User: The target is an HxlR family transcriptional regulator from Acetobacteraceae: MSERSTPPRPLTKEQATRPAMTGSCNQNEVLTRLGDKWTIMVMLQLATAPDRRLRFSAIRREVGGISQRMLTVTLRMLERNGLVIRHYFAEVPPRVEYEMSPLGYSLVPTLENFSAWIAANWQNMEDARQQYDRGP
The starting design is a 63-residue minibinder: MSSVKELLEELKEKERESKDPRERRMIRRYLRVLAKVPPEILEEEVKTGLKLVRIYRVFKNLN

Computed backbone of the complex, before any changes:
């Protein structure tokens, strides 16, 4: 399978180059989902909430347009990757809240840098699209 | 410092100028959170709010 086998003495490299080829579909979920609209909108609602915590129904209401199934999948992915913390309170009735973790919060500067690039170049991309669609 | 005041006014202006009801509700909610934030971290939290608005404006247009 992976013919690059190895092993050796781990001086400076052994962790530097885990090839993407050893990833599973589960390891790729962050790469495929983290930039999608629903994931970002869920994170934004948590980041702007009191104590960065909200119940499932409040998240769904504030994101708007997200299905219950999609929100469930999104929160599980975020929780599985440590970006969201699920809090269970064994009350009567039970209460569940979702909180943005410090790791999840640390993505804000990265997403902002990406967003800033898009905003700064939006007109250039619009002009390029119009020229392509219009032809010579 | 005056920069905290200016940053806070900038965030309030983004709420007032927005024509997106969800954006306005999000900013209003965050402003209520900021009212309870201790002074020593208030400037950082306001800057974060401005970043969150930019992220929102870019991503809300994805389909």
């Amino acid at each position: 399978m992976s013919e690059r086998s190895t092993p050796p003495r781990p001086l400076t490299k052994e962790q530097a180059t885990r090839p993407a080829m050893t990833g599973s579909c589960n390891q790729n979920e962050v790469l495929t989902r983290l930039g999608d609209k629903w994931t970002i909108m869920v994170m934004l609602q948590l980041a702007t909430a009191p104590d960065r915590r909200l119940r499932f129904s409040a998240i769904r209401r504030e994101v708007g347009g997200i299905s219950q199934r999609m929100l469930t999948v999104t929160l599980r992915m975020l929780e599985r990757n440590g970006l969201v913390i699920r809090h269970y309170f064994a009350e009567v009735p039970p209460r569940v809240e979702y909180e943005m973790s410090p790791l999840g919060y640390s993505l804000v500067p990265t997403l902002e840098n990406f967003s800033a690039w898009i905003a700064a170049n939006w007109q250039n991309m619009e002009d390029a699209r119009q020229q392509y669609d219009r032809g010579p | 410092m005056s920069s905290v005041k200016e940053l806070l006014e900038e965030l309030k202006e983004k709420e007032r100028e927005s024509k997106d009801p969800r954006e306005r509700r999000m900013i209003r909610r965050y402003l209520r959170v900021l009212a309870k934030v201790p002074p020593e971290i208030l400037e950082e939290e306001v800057k974060t709010g401005l970043k969150l608005v930019r992220i929102y404006r870019v991503f809300k247009n994805l389909n």
Where do they meet?

Expert: Binder helix 2 lies against target Q45, T48, P50 and E62. Binder helix 3 covers a largely hydrophobic surface that includes target I40, M41, L44, V108, L111 and I118, with charged R52 and E112 nearby. All structures and binding effects here are predictions, and none of these binders has been made or assayed.

User: With the starting design as the reference, what does the binder edit R29→M/Y30→V do?

Expert: It is computed to be strongly unfavorable. Binder R29 hydrogen-bonds to target Q45 and T48, forms a salt bridge with E62 and rests on P50. Methionine keeps only the P50 contact. Valine still touches target T48 as tyrosine does, so the lost polar network is the likelier cause.

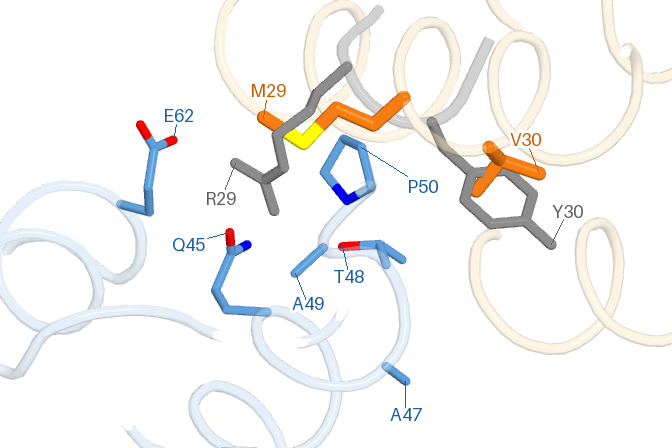
R29→M/Y30→V near target Q45, T48, P50 and E62, with old side chains gray, new ones orange and target residues blue. Here and below, any dashes link polar atoms that lie close in one sampled model; the description keeps to bonds found in a majority of the models.

User: What about L52→I, in helix 3?

Expert: This edit is computed to be favorable and becomes the reference. Leucine touches target L44, A47 and V108, while isoleucine touches target L44 and T48. Binder E45 gains a hydrogen bond to target Y105, and the backbone of binder K60 gains one to target K37. The β-branched shape may seat the helix better.

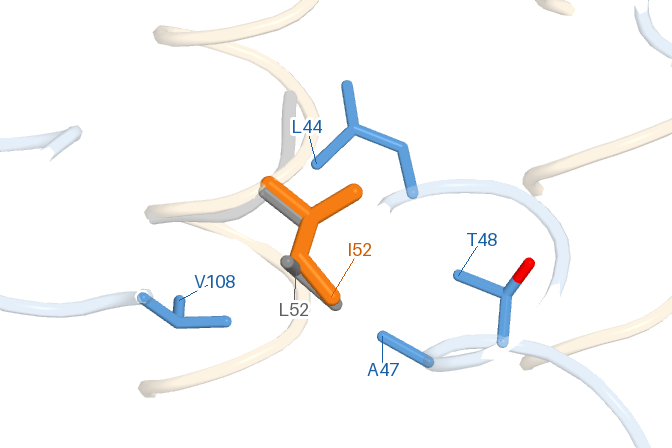
L52→I beside target L44, A47, T48 and V108.

User: And R25→E/F59→L?

Expert: The pair is computed to be unfavorable, so the reference stands. In helix 2, binder R25 forms a salt bridge with target E62, which glutamate hardly reaches and would be expected to repel. In helix 3, leucine 59 keeps target I40 but trades F114 for M41. Either edit could contribute.

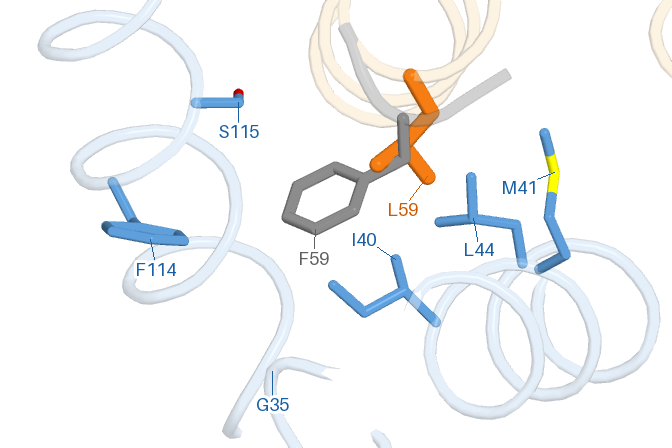
F59→L near target I40, M41 and F114.

User: How does V58→I fare?

Expert: It is computed to be neutral and is not kept. Valine lies against target S115 and I118 from helix 3. Isoleucine also reaches A119, but the extra methyl group brings no evident benefit.

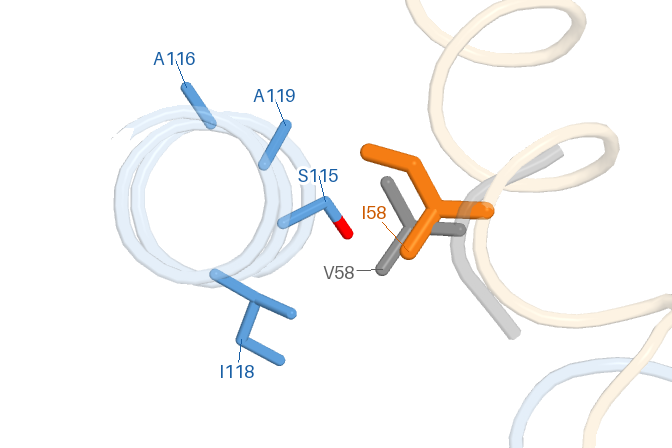
V58→I beside target S115, I118 and A119.

User: What happens with M26→L/V33→T/E45→R?

Expert: Together they are computed to be unfavorable and are dropped. In helix 2, leucine 26 extends methionine's contact with target T48 to L44 and Q45, and threonine 33 stays on target P50. In helix 3, arginine 45 loses glutamate's salt bridge to target R52 and hydrogen bond to Y105. Binder R29 also stops hydrogen-bonding to target T48. The charge reversal is a plausible cause, though it is not isolated.

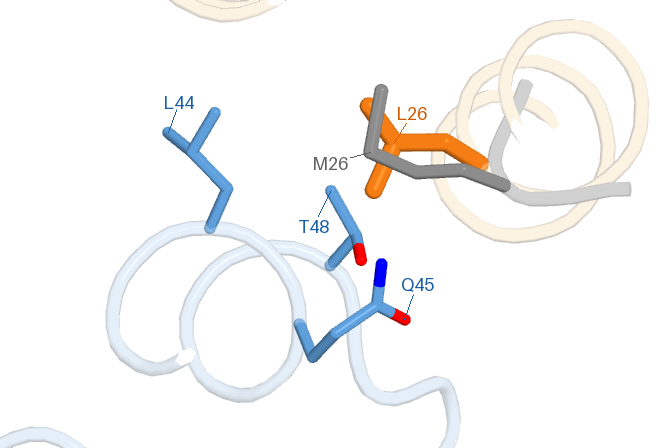
M26→L beside target L44, Q45 and T48.

User: And V33→T/I52→A/F59→P?

Expert: That set is computed to be highly unfavorable and is discarded. No reliable binding arrangement emerges, so the new contacts are unknown. Alanine would remove much of the side chain covering target L44 and T48, proline could disrupt helix 3 near target I40, and threonine adds polarity beside target P50.

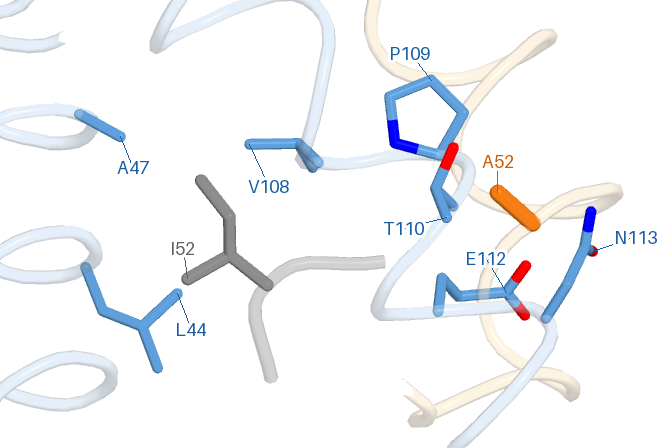
I52→A near target L44, A47 and V108, with the variant overlaid on the earlier design's pose.

User: What does I52→K/Y56→F give?

Expert: It is computed to be strongly unfavorable, and the reference holds. The binder's placement is again uncertain. Lysine would bring a charge against hydrophobic target L44, which seems more disruptive than removing the hydroxyl from binder Y56, a neighbor of target M41 and L44.

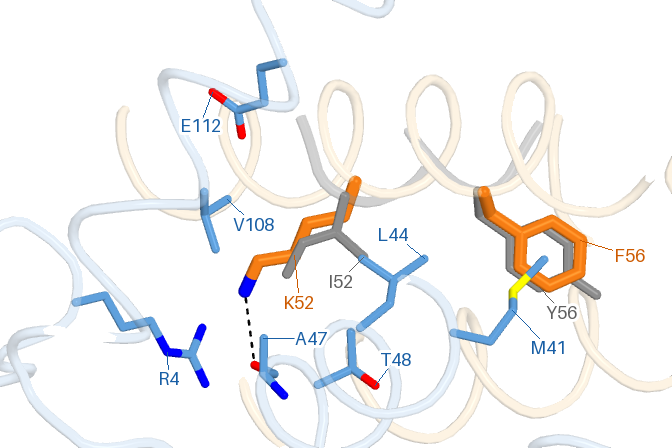
I52→K/Y56→F with target M41, L44 and T48.

User: How about M26→Q alone?

Expert: This single edit is computed to be strongly unfavorable and is set aside. Glutamine touches target T48 as methionine does, but binder R29 loses its packing against target T48 and P50. A nonpolar side chain here may help support that arginine, although the contacts only partly explain so large an effect.

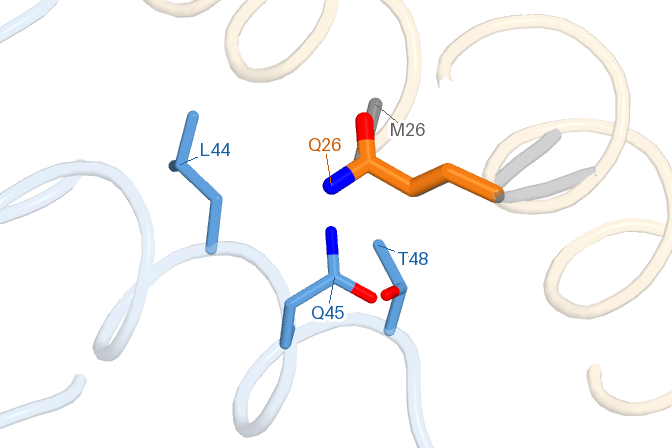
M26→Q beside target L44, Q45 and T48.

User: And I55→N, in helix 3?

Expert: Asparagine is computed to be highly unfavorable, so isoleucine stays. Both touch target L44, L111 and E112, and asparagine adds hydrogen bonds to target S115 and the backbone of V108 and E112. Those bonds probably cannot repay the cost of taking an amide out of water and into hydrophobic surroundings.

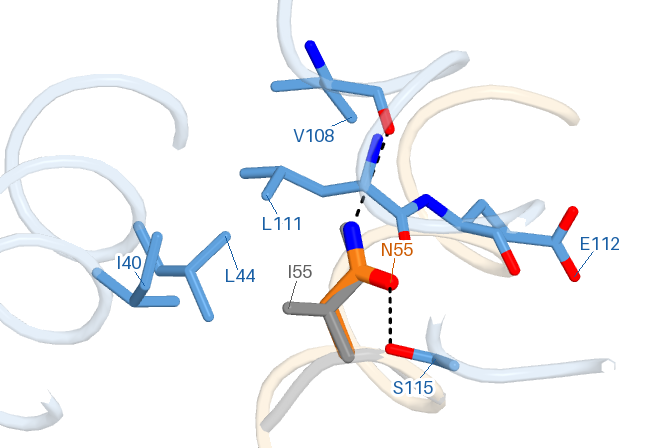
I55→N among target L44, V108, L111, E112 and S115.

User: What comes of V58→F/N61→D?

Expert: The pair is computed to be favorable, and both edits enter the reference. Phenylalanine meets target S115 and I118, like valine, perhaps covering them more fully. Position 61, in a loop, has no stable target contact before or after. Binder R54 and F59 lose some packing, so the contacts do not readily explain the gain, and neither edit can be credited alone.

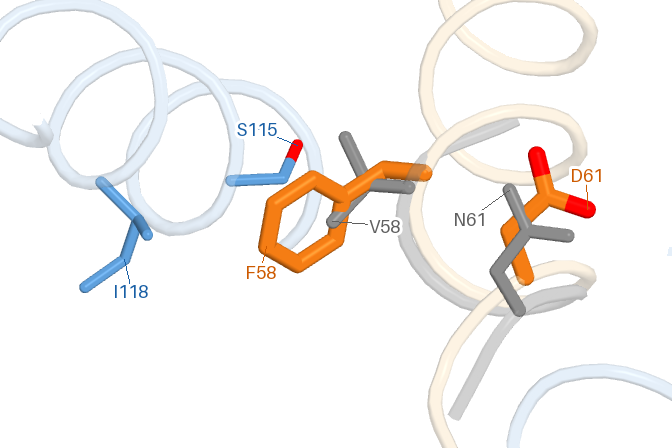
V58→F/N61→D, with target S115 and I118.

User: What about F59→Y?

Expert: It is computed to make essentially no difference and is not adopted. Both rings rest on target I40, and the added hydroxyl finds no steady partner.

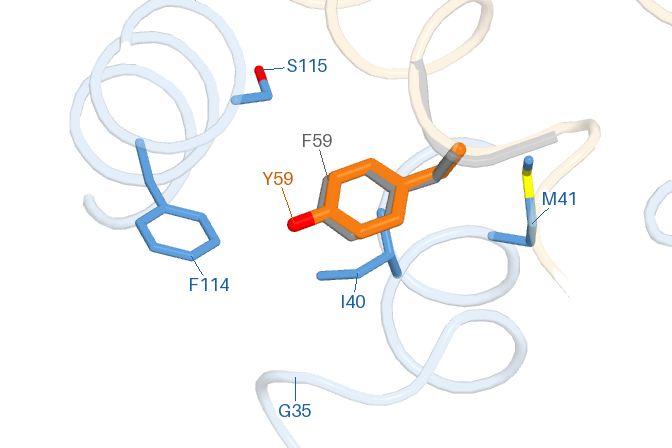
F59→Y near target I40, M41 and F114.

User: And R22→Q/T48→A/I52→L?

Expert: This combination is computed to be unfavorable, leaving the reference unchanged. In helix 2, glutamine 22 replaces arginine's hydrogen bond to the target R61 backbone with bonds to the E62 and G64 backbone. In helix 3, alanine 48 only grazes target Y105, which threonine lies against, and binder E45 loses its links to target R52 and Y105. Leucine 52 regains target A47 and V108, but the earlier isolated comparison favors isoleucine.

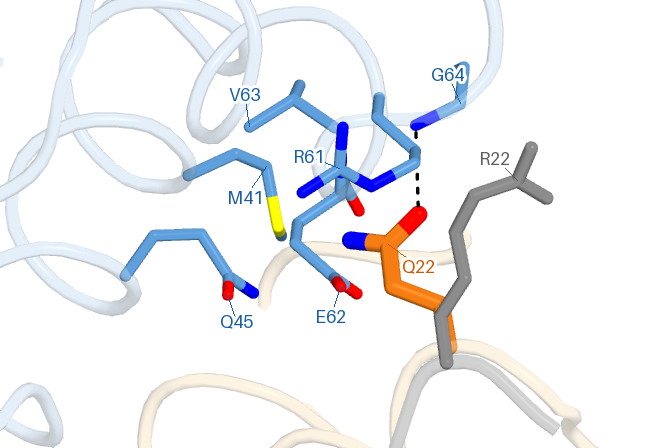
R22→Q near target R61, E62 and G64.

User: How does I55→H do?

Expert: Histidine is computed to be strongly unfavorable and is not retained. It keeps target L44, L111 and E112, trades V108 for I40, and hydrogen-bonds to S115 and the E112 backbone. Meanwhile binder E45 loses its salt bridge to target R52. As with asparagine, a polar group seems poorly suited to this hydrophobic spot even when it finds partners.

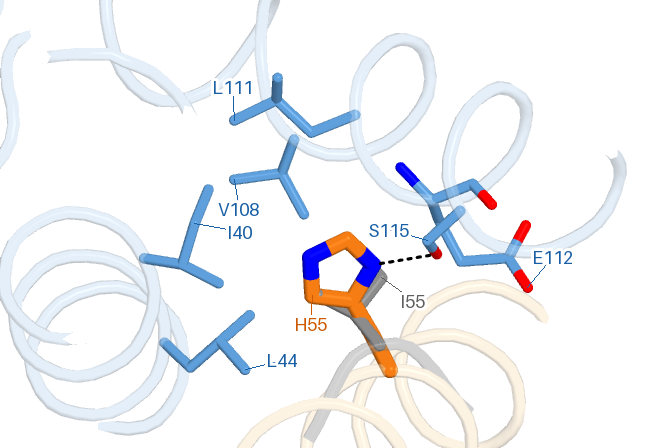
I55→H among target I40, L44, L111, E112 and S115.

User: What does T48→V do on the binder?

Expert: The swap is computed to be neutral, so threonine remains. The similarly shaped valine also lies against target Y105, suggesting that the hydroxyl is dispensable. Binder K51 newly touches target P109, and binder F58 reaches target A119, without apparent benefit.

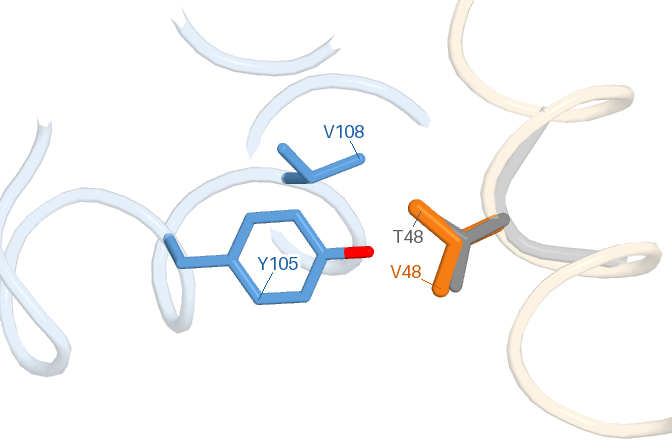
Binder T48→V beside target Y105 and V108.

User: And V4→A/R22→I/F59→Y?

Expert: These edits are computed to be favorable, and all three join the reference. Position 4, in helix 1, stays clear of the target. Isoleucine 22 gives up arginine's hydrogen bond to the target R61 backbone and only brushes target Q45 and E62 through G64. Tyrosine 59 stays on target I40. Binder R29 gains a salt bridge to target E62 and binder M26 reaches target L44, so helix 2 may settle better. Since F59→Y alone is neutral, the gain probably involves the other edits.

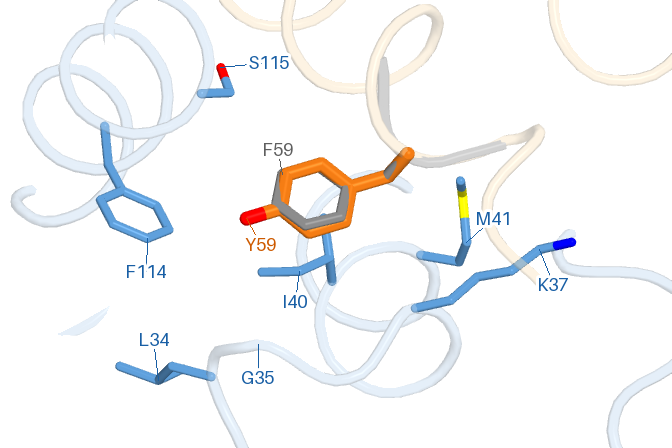
F59→Y near target K37, I40 and M41.

User: What about T48→M on the binder?

Expert: It is computed to be about even with the reference and is not carried forward. Methionine extends beyond target Y105 to V108 and P109, while binder M26 loses touch with target Q45. As at position 58 with isoleucine, longer reach alone brings no predicted gain.

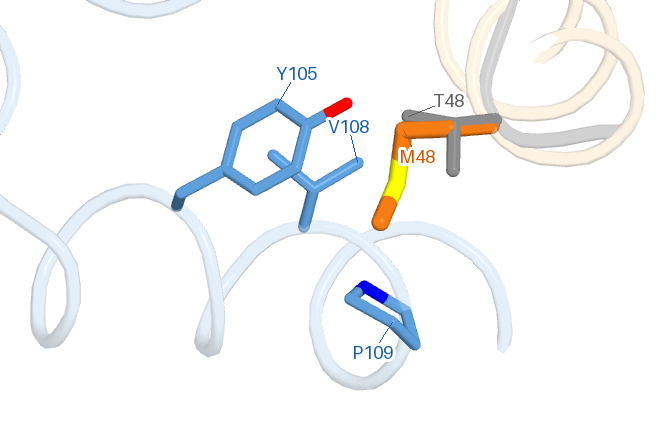
Binder T48→M beside target Y105, V108 and P109.

User: How does K60→Y fare?

Expert: Tyrosine is computed to be highly unfavorable, so lysine stays. Binder K60, at the end of helix 3, hydrogen-bonds to target K37 through its backbone, and the variant has no dependable modelled placement. Tyrosine could in principle make the same bond, so the contacts leave the result unexplained.

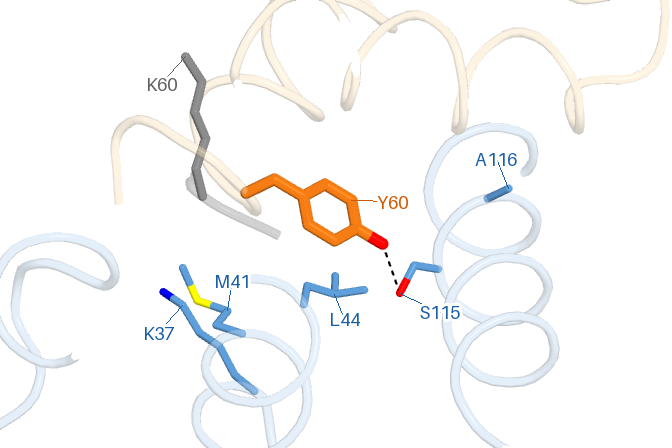
K60→Y with target K37, M41 and L44.

User: And R29→Y/V33→W/R54→K?

Expert: The set is computed to be unfavorable and is not kept. Tyrosine 29 retains target P50 but loses arginine's bonds to target Q45, T48 and E62. Tryptophan 33 leaves P50 for target S5, T6, P7 and R52, and binder E45 loses its salt bridge to that arginine. Lysine 54, in helix 3, preserves the salt bridge to target E112, so the helix 2 edits are the likelier cause.

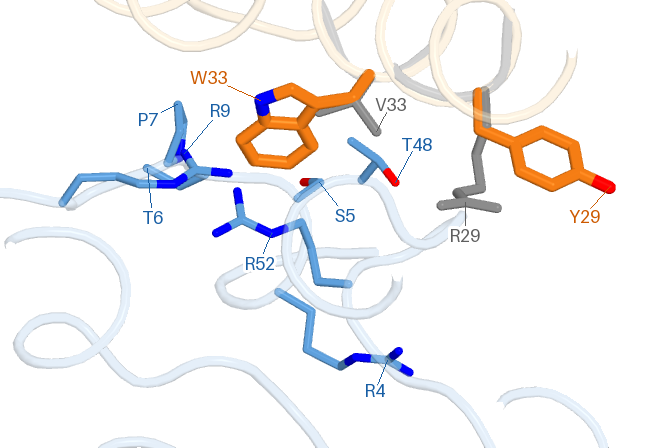
R29→Y/V33→W near target S5, T6, P7, T48 and R52, with the old binder overlaid on the new pose.

User: Which design comes out best, and what does this target want?

Expert: The best carries V4→A/R22→I/L52→I/V58→F/F59→Y/N61→D: MSSAKELLEELKEKERESKDPIERRMIRRYLRVLAKVPPEILEEEVKTGLKIVRIYRFYKDLN
It is computed to be far more favorable than the start, with a confidently predicted interface.

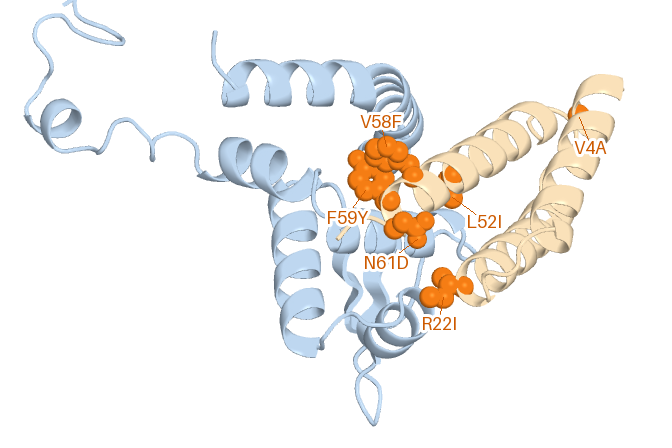
The final complex, with the target pale blue, the binder pale orange and side chains that differ from the start as orange spheres.

On binder helix 3, the predictions favor isoleucine at 52 and 55, covering the hydrophobic surface around target L44. Aromatic residues at 56, 58 and 59 continue that cover over target M41, I118 and I40, though their individual benefits are not established. Binder position 48 accepts threonine, valine or methionine against target Y105.

Around this core, the predictions favor matching charges: binder R25 and R29 toward target E62, binder E45 toward target R52, and a basic residue at binder 54 toward target E112. On helix 2, R29 also hydrogen-bonds to target Q45 and T48, with nonpolar M26 beside it.

The clearest things to avoid are polar side chains at binder 55, glutamine at 26 and tyrosine at 60. Combined edits also argue against replacing R29, reversing the charge at 25 or 45, shrinking or charging 52, and putting proline in helix 3. Extra contacts alone do not improve predicted binding, which appears to depend on side chains that suit their surroundings.